The target is a nuclear transport factor 2 family protein from Rhodococcus corynebacterioides; the stretch shown may be one domain of it. The binder is an antibody Fv, with heavy chain (HC) and light chain (LC) each numbered sequentially from its first residue.

Target sequence: MVPDRHGCGGGHRAAIETWMAEAVSGSPFTYTAEFTGATATDTGVEVRQHLEGDFPGGVVDLHYRFRMDGALIGRVVIEP

Starting binder sequence: VH: EVQLVESGGGLVQPGGSLRLSCAASGFTLSNSAIHWVRQAPGKGLEWVASILVIFGVTYYADSVKGRFTISADTSKNTAYLQMNSLRAEDTAVYYCARESDDPSDGGALYYWGQGTLVTVSS VL: DIQMTQSPSSLSASVGDRVTITCRASQSVSNWLAWYQQKPGKAPKLLIYSATSLQSGVPSRFSGSRSGTDFTLTISSLQPEDFATYYCQQDYSEPFTFGQGTKVEIK

Predicted structure:
Amino acid sequence: MVPDRHGCGGGHRAAIETWMAEAVSGSPFTYTAEFTGATATDTGVEVRQHLEGDFPGGVVDLHYRFRMDGALIGRVVIEP
Amino acid sequence: EVQLVESGGGLVQPGGSLRLSCAASGFTLSNSAIHWVRQAPGKGLEWVASILVIFGVTYYADSVKGRFTISADTSKNTAYLQMNSLRAEDTAVYYCARESDDPSDGGALYYWGQGTLVTVSS
Amino acid sequence: DIQMTQSPSSLSASVGDRVTITCRASQSVSNWLAWYQQKPGKAPKLLIYSATSLQSGVPSRFSGSRSGTDFTLTISSLQPEDFATYYCQQDYSEPFTFGQGTKVEIK
């Protein structure tokens, strides 16, 4: 889920939303994710989410640092 | 203390299979990205694969796509590299590595295991 | 794929020499380039992250710089423990390619 209203660039939204959907469907865990913010960066966007689920620890606030390569995602860096 | 320990290397014939393990301690694997990097004898480093463990999202070098599978078992705090259809050019020391905890590091590989040797030879 | 062209492939130098190693990316990687040191039989060790930032515990004689797609690792005064092979890696976009390496040997 990539909210455009929270600072994501419109051209990057589709790629990020696709990535997020694939991450949810492919995850070995069942979790809920609450969007808590987004910030534009020099080479992409930082998305923040609060996750709760059956992964170890059960709760985490994650930063997703997307590095865009044109319209495609080149890399995602995940940090709690 | 973060530690990564690889195991499972050995001698295997071309066309064979081998599974490498990367046992993690000092951190929770599910919160991390784990990479495999290999180095053929006397040659440079080659990135092989990575996994975002909590999401099960995987990336592969073209040279191994379709033959190698990276995975993780969070109950054992261990990542794996399943290597199928092995070729002589897959002969290398295989390292597992983890990205830094510091967001300013941009995902550079700060933590490395000691490596495990895979030899593919008839 | 982003190619990382590293030069020279090897060099010989004396203790106290200033050593410069370069790495060129085939396209922009912003600042997301790392430098690693590797000694024989050992895993690589991170020296520089984000092109210019010195990793904690790494001696201040090591520095990194960027000009566009050209990146430089400099050792201001080579020490005996610096004889090793050095690699750059872009970590901007998958596949996260390494340069070919630069072997620094004692003269």

The structures and binding effects described here, plausible as they may be, are all computed predictions, not measurements.

## Mutant 1: HC Ser30 and LC Ser93

Do HC Ser30→Met + LC Ser93→Leu leave the binder binding the target better or worse than the working design, here the starting one?

Prediction: Worse. The working design stays as it was. HC Ser30, in CDR-H1, rests against target Pro56. LC Ser93, in CDR-L3, hydrogen-bonds to target Asp69 and touches Gly74. The model finds no dependable placement for the mutant, so its new contacts can't be read. Leu has no polar group to replace Ser93's hydrogen bond, which may be part of the cost.

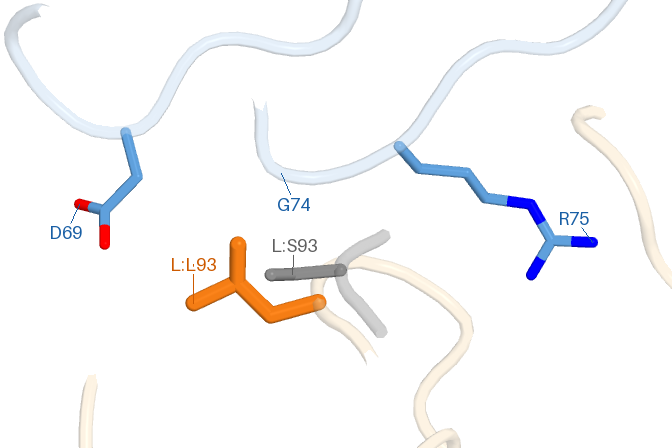
LC Ser93→Leu near target Asp69, Gly74 and Arg75, with the old side chain in gray, the new one in orange and the target's residues in blue. Throughout, dashed lines are the polar contacts of just the one model drawn; a bond that most other predictions lack is treated as absent in the text.

## Mutant 2: HC Ile54 and LC Tyr92

Should HC Ile54→Phe + LC Tyr92→Lys be avoided?

Prediction: No, the pair improves binding, and this mutant becomes the working design. In CDR-H2, HC Ile54 packs on target Phe55. Phe54 keeps the backbone hydrogen bond to Ser27 and reaches Phe29, Tyr31 and Leu51 as well as Phe55. In CDR-L3, LC Tyr92 gives up its packing on Thr43 and Arg67 and its hydrogen bond to the backbone of Met68; Lys92 makes only marginal contacts. The larger aromatic ring at HC 54 probably suits this greasy patch, though the pair is not separated here.

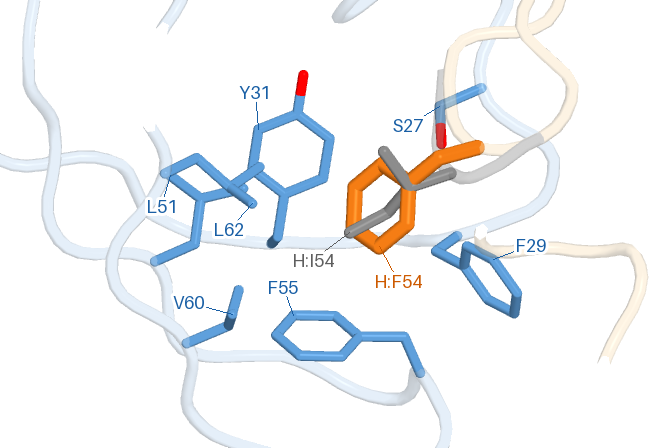
HC Ile54→Phe beside target Ser27, Phe29, Tyr31, Leu51, Phe55, Val60 and Leu62.

## Mutant 3: HC Leu52 and HC Phe54

After HC Leu52→Tyr + HC Phe54→Ile, does binding to the target go down?

Prediction: Yes, it goes down, by a wide margin. The working design is kept. Both residues sit in CDR-H2. Leu52 packs on target Trp19; Tyr52 leaves it for Val76 and Ile78 and hydrogen-bonds to the backbone of Val76. Ile54 keeps the backbone bond to Ser27 and the Phe55 contact but loses Phe29, Tyr31 and Leu51. Losing apolar contact at both positions likely outweighs the new hydrogen bond.

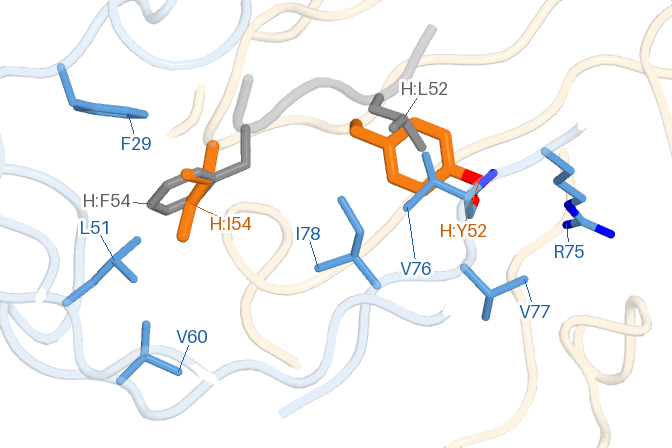
HC Leu52→Tyr and HC Phe54→Ile near target Phe29, Leu51, Val60, Arg75, Val76, Val77 and Ile78.

## Mutant 4: HC Phe54 and LC Glu94

What happens to affinity for the target when HC Phe54→Gly + LC Glu94→Tyr are introduced into the binder?

Prediction: Affinity falls sharply, and the working design stands. HC Phe54 fills the patch formed by target Phe29, Tyr31, Leu51 and Phe55. LC Glu94, in CDR-L3, pairs backbone to backbone with Gly74. The mutant has no trustworthy modelled pose. Gly has no side chain to cover the apolar patch, a likely part of the loss; the share due to Tyr94 is unknown.

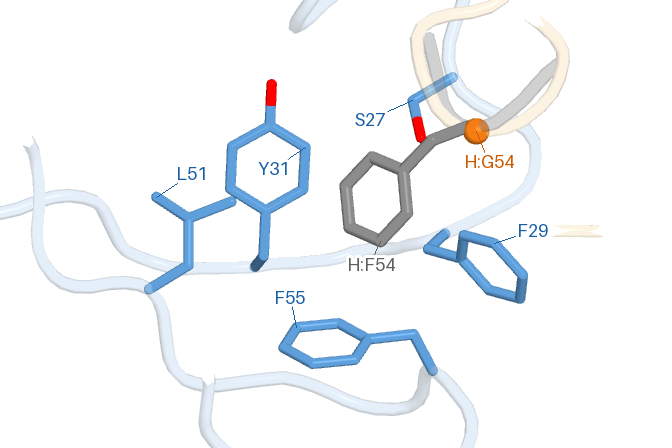
HC Phe54→Gly, laid onto the working design's pose, by target Ser27, Phe29, Tyr31, Leu51 and Phe55.

## Mutant 5: LC Ser30 and LC Phe96

Would the LC Ser30→Tyr + LC Phe96→Tyr mutant bind the target better or worse than the working design?

Prediction: Worse than the working design, which is retained. LC Ser30, in CDR-L1, only grazes target Thr43, and Tyr30 finds no lasting contact. LC Phe96, in CDR-L3, packs on Arg75; Tyr96 touches Gly74 and Arg75 only lightly. Nearby, LC Lys92 gains a salt bridge with Asp69, while backbone hydrogen bonds from HC Gly106 to Arg67 and from LC Asp91 to Arg75 disappear. The added hydroxyl at LC 96 may disturb the packing there.

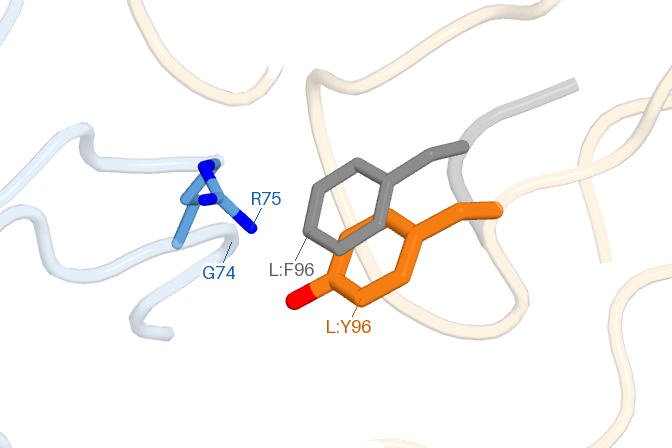
LC Phe96→Tyr against target Gly74 and Arg75.

## Mutant 6: HC Phe55 and HC Gly56

How would you describe the impact of HC Phe55→Tyr + HC Gly56→Leu on binding?

Prediction: Negative, most likely, and strongly so. The working design is unchanged. In CDR-H2, Phe55 packs on target Trp19, Ala23, Tyr31, Leu62, Tyr64 and Ile78 and pairs backbone to backbone with Ser27. Gly56 lies lightly against Gly26, Ser27 and Pro28. No reliable pose emerges for the mutant. A polar hydroxyl in a mostly apolar pocket and a bulky side chain in place of Gly are both plausible causes.

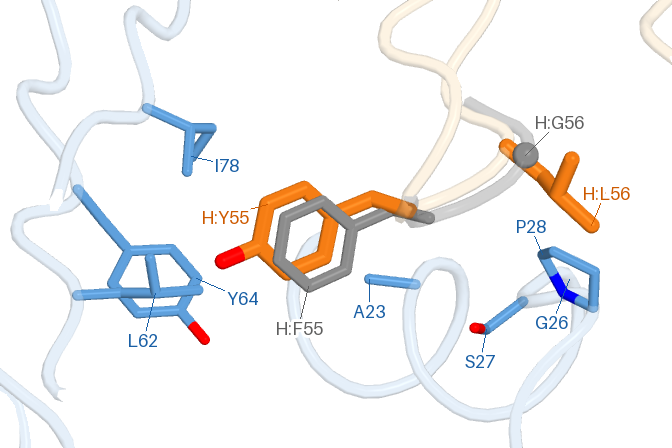
HC Phe55→Tyr and HC Gly56→Leu, laid onto the working design's pose, near target Ala23, Gly26, Ser27, Pro28, Leu62, Tyr64 and Ile78.

## Mutant 7: HC Phe54 and LC Asp91

Do HC Phe54→Trp + LC Asp91→Asn leave the binder binding the target better or worse than the working design?

Prediction: Much worse, so the working design remains. HC Phe54 keeps its four packing partners and its backbone bond to target Ser27 only in the working design; the mutant's contacts are unresolved. LC Asp91, in CDR-L3, makes a salt bridge with Arg67 and backbone hydrogen bonds to Arg67 and Arg75. Asn is neutral and cannot form that salt bridge, a likely cost, while Trp may be too large for the space Phe occupies.

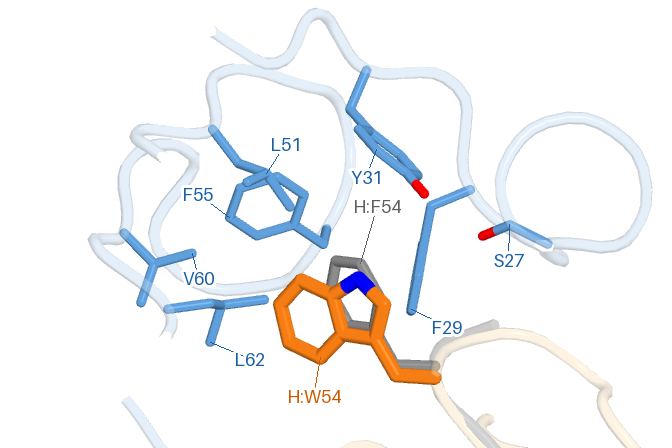
HC Phe54→Trp near target Ser27, Phe29, Tyr31, Leu51, Phe55, Val60 and Leu62.

## Mutant 8: HC Phe54 and HC Gly107

Should HC Phe54→Gln + HC Gly107→Ala be avoided?

Prediction: Yes, binding drops a great deal. The working design carries on. HC Phe54 sits among target Phe29, Tyr31, Leu51 and Phe55, where Gln's polar side chain is probably a poor match. HC Gly107, in CDR-H3, makes a backbone hydrogen bond to Arg75. The model leaves the mutant's interface uncertain, so Ala107's effect cannot be singled out.

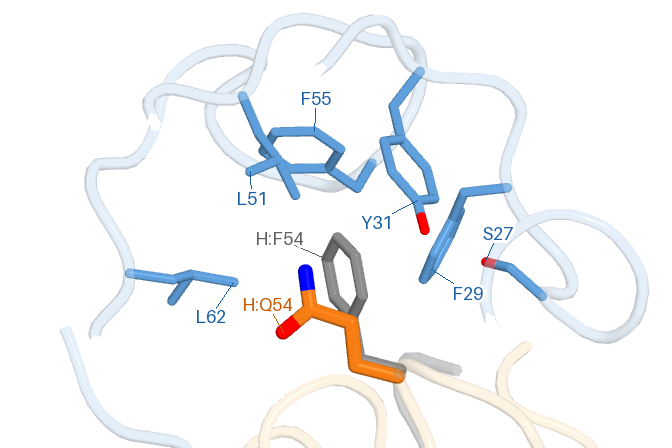
HC Phe54→Gln, laid onto the working design's pose, by target Ser27, Phe29, Tyr31, Leu51, Phe55 and Leu62.

## Mutant 9: HC Phe54 and LC Ser93

With HC Phe54→Tyr + LC Ser93→Gln in place, is binding to the target going down?

Prediction: Yes, it goes down, and far. The working design is not replaced. Tyr54 keeps an aromatic ring but adds a hydroxyl, which may be unwelcome beside target Phe29, Leu51 and Phe55. LC Ser93 now packs only on Gly74; what Gln93 does there is unclear, because the mutant lacks a convincing pose.

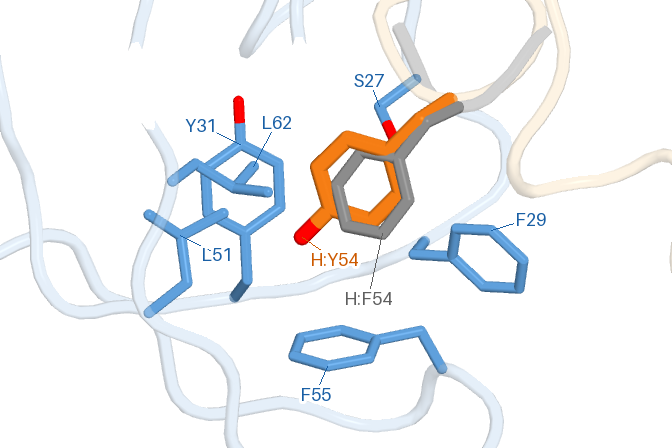
HC Phe54→Tyr, laid onto the working design's pose, facing target Ser27, Phe29, Tyr31, Leu51, Phe55 and Leu62.

## Mutant 10: HC Phe54 and HC Tyr59

What happens to affinity for the target when HC Phe54→Tyr + HC Tyr59→Phe are introduced?

Prediction: Affinity falls heavily, and the working design holds its place. The Tyr54 replacement returns with a new partner. HC Tyr59, in CDR-H2, hydrogen-bonds to target Trp19. Phe59 lacks the hydroxyl needed for that bond, a likely contributor alongside the change at 54. The mutant's own contacts remain undefined.

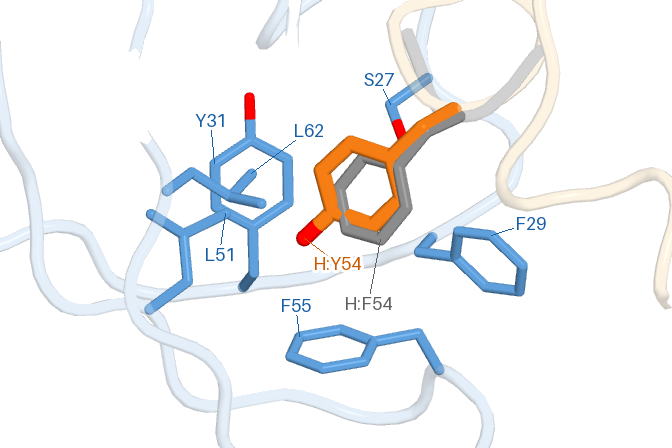
HC Phe54→Tyr, laid onto the working design's pose, among target Ser27, Phe29, Tyr31, Leu51, Phe55 and Leu62.

## Mutant 11: HC Tyr59 and HC Gly107

Would the HC Tyr59→Phe + HC Gly107→Asp mutant bind the target better or worse than the working design?

Prediction: Far worse than the working design, which stays. Phe59 again removes the group that bonds to target Trp19, which probably hurts. HC Gly107 offers a backbone hydrogen bond to Arg75. Asp's negative charge could in principle attract that arginine, yet it does not rescue the pair, and no firm pose shows why.

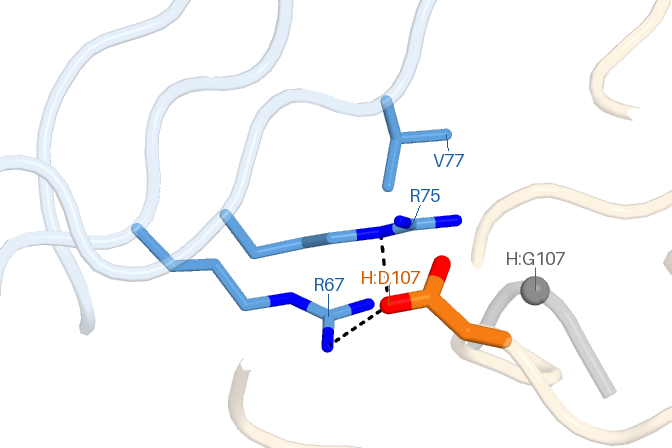
HC Gly107→Asp near target Arg67, Arg75 and Val77.

## Mutant 12: LC Ser93 and LC Glu94

How would you describe the impact of LC Ser93→Phe + LC Glu94→Ile on binding?

Prediction: Positive, most likely, and large. This mutant becomes the working design. Both residues are in CDR-L3. Ser93 touches only target Gly74; Phe93 packs on Arg67, Met68, Asp69 and Gly74. Ile94 keeps Glu94's backbone pairing with Gly74 and adds packing on Arg75. LC Lys92 gains a backbone hydrogen bond to Arg67, while LC Asp91 loses its salt bridge with Arg67. Broader side-chain packing is the likely benefit, shared between two replacements.

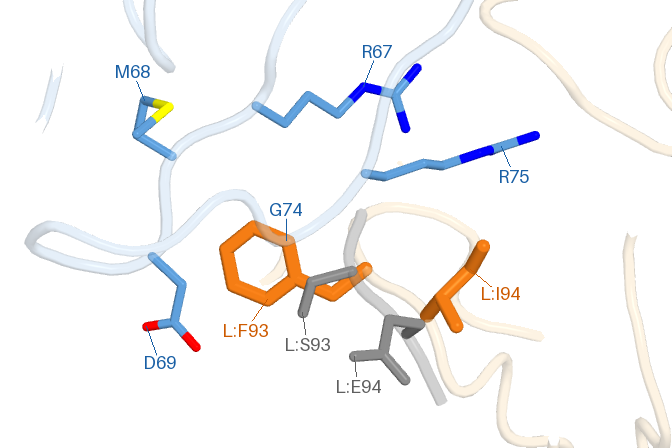
LC Ser93→Phe and LC Glu94→Ile over target Arg67, Met68, Asp69, Gly74 and Arg75.

## Mutant 13: HC Ser30 and HC Phe55

Do HC Ser30→Lys + HC Phe55→Trp leave the binder binding the target better or worse than the working design?

Prediction: Much worse; the working design is kept. HC Ser30 rests on target Phe29, and HC Phe55 fills the pocket lined by Trp19, Ala23, Tyr31, Leu62, Tyr64 and Ile78. The mutant's placement is too uncertain to interpret. Trp is larger than Phe and may not fit this already well-filled pocket; Lys30's part is unknown.

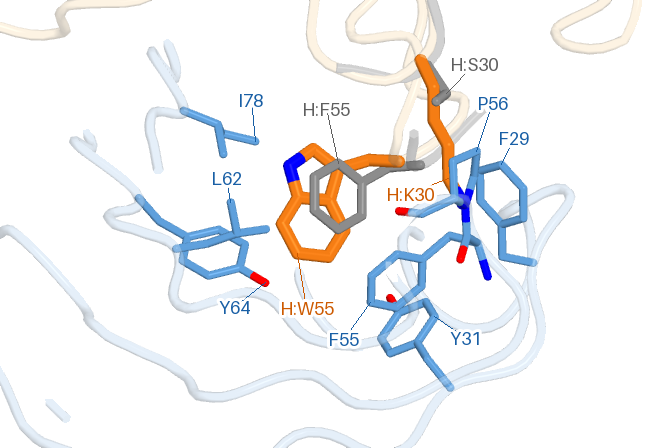
HC Ser30→Lys and HC Phe55→Trp, laid onto the working design's pose, near target Phe29, Tyr31, Phe55, Pro56, Leu62, Tyr64 and Ile78.

## Mutant 14: HC Tyr59 and HC Glu99

Should HC Tyr59→Val + HC Glu99→Tyr be avoided?

Prediction: Yes, binding drops steeply, and the working design persists. Val59 cannot make Tyr59's side-chain hydrogen bond to target Trp19. HC Glu99, in CDR-H3, forms a salt bridge with Arg75, which an uncharged Tyr cannot. Losing both polar links is a reasonable explanation, though the mutant has no clear pose to confirm it.

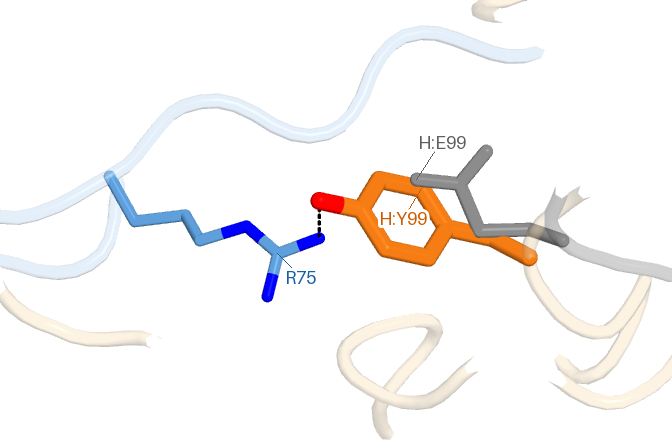
HC Glu99→Tyr facing target Arg75.

## Mutant 15: HC Val57 and HC Gly107

After HC Val57→Leu + HC Gly107→Ser, does binding to the target go down?

Prediction: Yes, it goes down by a large amount. The working design survives. HC Val57, in CDR-H2, packs on target Trp19 and Ala23; Leu is also apolar but bigger, so size may be the problem. HC Gly107 again supplies its backbone bond to Arg75. With the mutant's pose unsettled, neither replacement can be blamed alone.

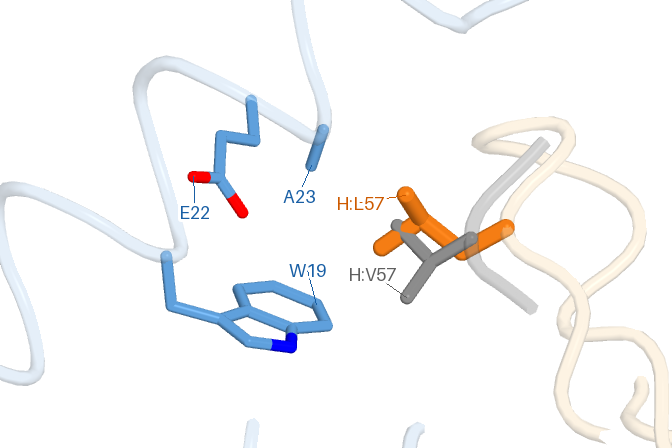
HC Val57→Leu by target Trp19, Glu22 and Ala23.

## Mutant 16: LC Asp91 and LC Phe93

What happens to affinity for the target when LC Asp91→Leu + LC Phe93→Leu are introduced into the binder?

Prediction: Affinity falls markedly, and the working design is retained. Leu91 preserves the backbone hydrogen bonds to target Arg67 and Arg75 but removes a negative charge near those arginines. Leu93 holds Asp69 and Gly74 and loses Arg67 and Met68. Elsewhere, HC Phe55 loses Leu62, HC Thr74 loses Phe29, and HC Gly106 loses its backbone bond to Arg67. The missing charge and the smaller, non-aromatic side chain probably both matter.

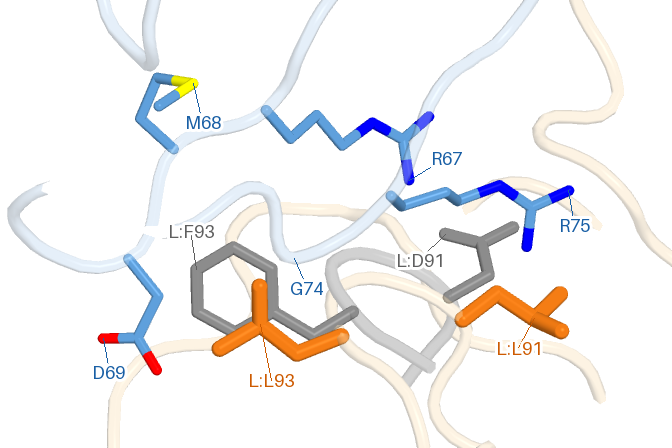
LC Asp91→Leu and LC Phe93→Leu near target Arg67, Met68, Asp69, Gly74 and Arg75.

## Mutant 17: HC Thr28 and HC Asn31

Would the HC Thr28→Ser + HC Asn31→Leu mutant bind the target better or worse than the working design?

Prediction: Better than the working design, whose place it takes. Both residues are in CDR-H1. Thr28 merely brushes target Pro56, and Ser28 has no stable contact. Asn31 touches nothing consistently, whereas Leu31 packs on Leu62. This new apolar contact is the likelier source of the gain, although the two replacements are not tested apart.

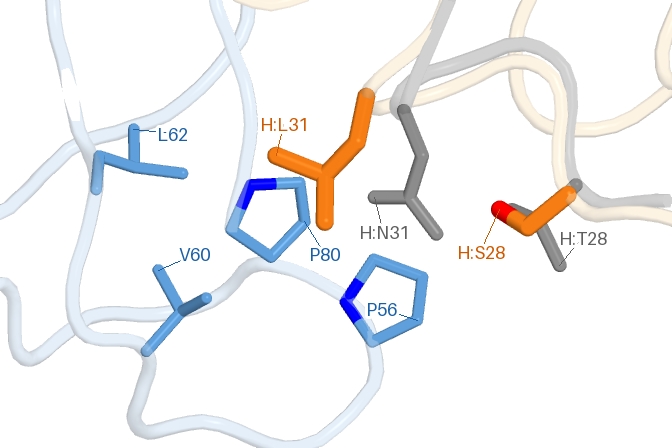
HC Thr28→Ser and HC Asn31→Leu near target Pro56, Val60, Leu62 and Pro80.

## Mutant 18: LC Ile94 and LC Phe96

How would you describe the impact of LC Ile94→Gly + LC Phe96→Gly on binding?

Prediction: Negative, most likely, and severe; the working design stays. Gly94 keeps the backbone pairing with target Gly74, but both positions lose their packing on Arg75. HC Leu31 shifts from Leu62 to Val60 and Pro80, HC Phe55 loses Trp19, and LC Lys92 loses its backbone bond to Arg67. Removing two apolar side chains at once probably explains much of the fall.

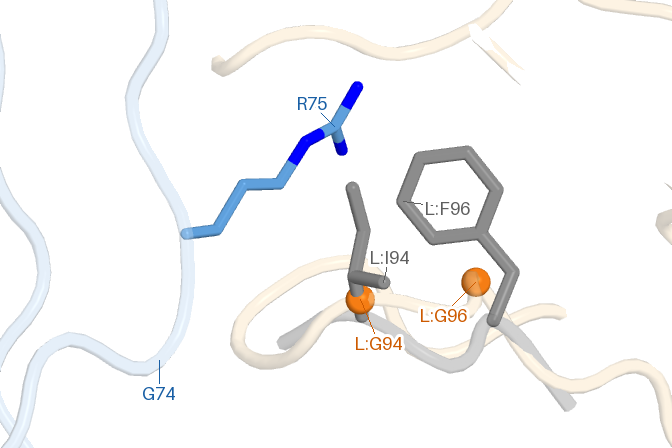
LC Ile94→Gly and LC Phe96→Gly beside target Gly74 and Arg75.

## The best design and what this target wants

The best predicted design is mutant 17, which combines the replacements from mutants 2, 12 and 17.

Final binder sequence: VH: EVQLVESGGGLVQPGGSLRLSCAASGFSLSLSAIHWVRQAPGKGLEWVASILVFFGVTYYADSVKGRFTISADTSKNTAYLQMNSLRAEDTAVYYCARESDDPSDGGALYYWGQGTLVTVSS VL: DIQMTQSPSSLSASVGDRVTITCRASQSVSNWLAWYQQKPGKAPKLLIYSATSLQSGVPSRFSGSRSGTDFTLTISSLQPEDFATYYCQQDKFIPFTFGQGTKVEIK

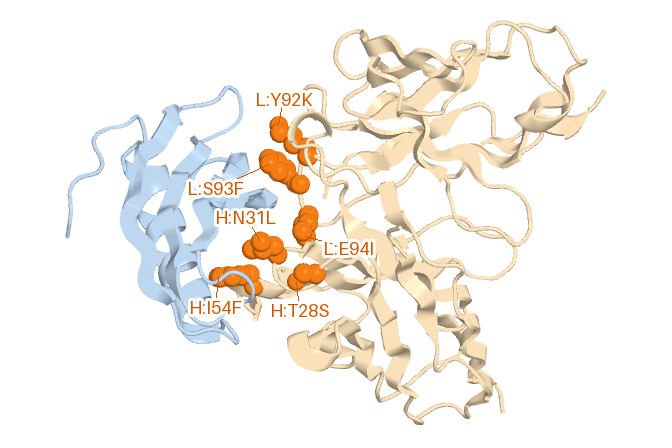
The whole final complex, with the target in pale blue, the binder in pale orange and the side chains that differ from the start as orange spheres.

The predictions favor an apolar heavy-chain surface. Phe at HC 54 and HC 55 covers the target's patch from Trp19 and Phe29 to Leu62 and Ile78. At 54, Gly, Gln, Tyr and Trp all come with large losses, and so does a return to Ile; at 55, Tyr and Trp do too. Leu52 and Val57 support this surface, and Leu31 appears to extend it. Tyr59 is best kept for its hydrogen bond to Trp19.

Around target Arg67 and Arg75, the predictions favor acidic residues at HC 99 and LC 91, with apolar side chains packing alongside. Phe at LC 93, Ile at LC 94 and Phe at LC 96 fit that pattern. Leu at LC 93 does poorly both times it appears, so greasiness alone may not be enough there. HC Gly107 is best left as Gly: Ala, Asp and Ser all appear in much weaker mutants.

What to avoid, then, is polar or missing side chains in the apolar patch, oversized ones where Phe or Val already fits, and loss of negative charge beside the arginines. Every mutant here carries two replacements, so these lessons about single positions remain inferences, strongest where one position fails with several different partners.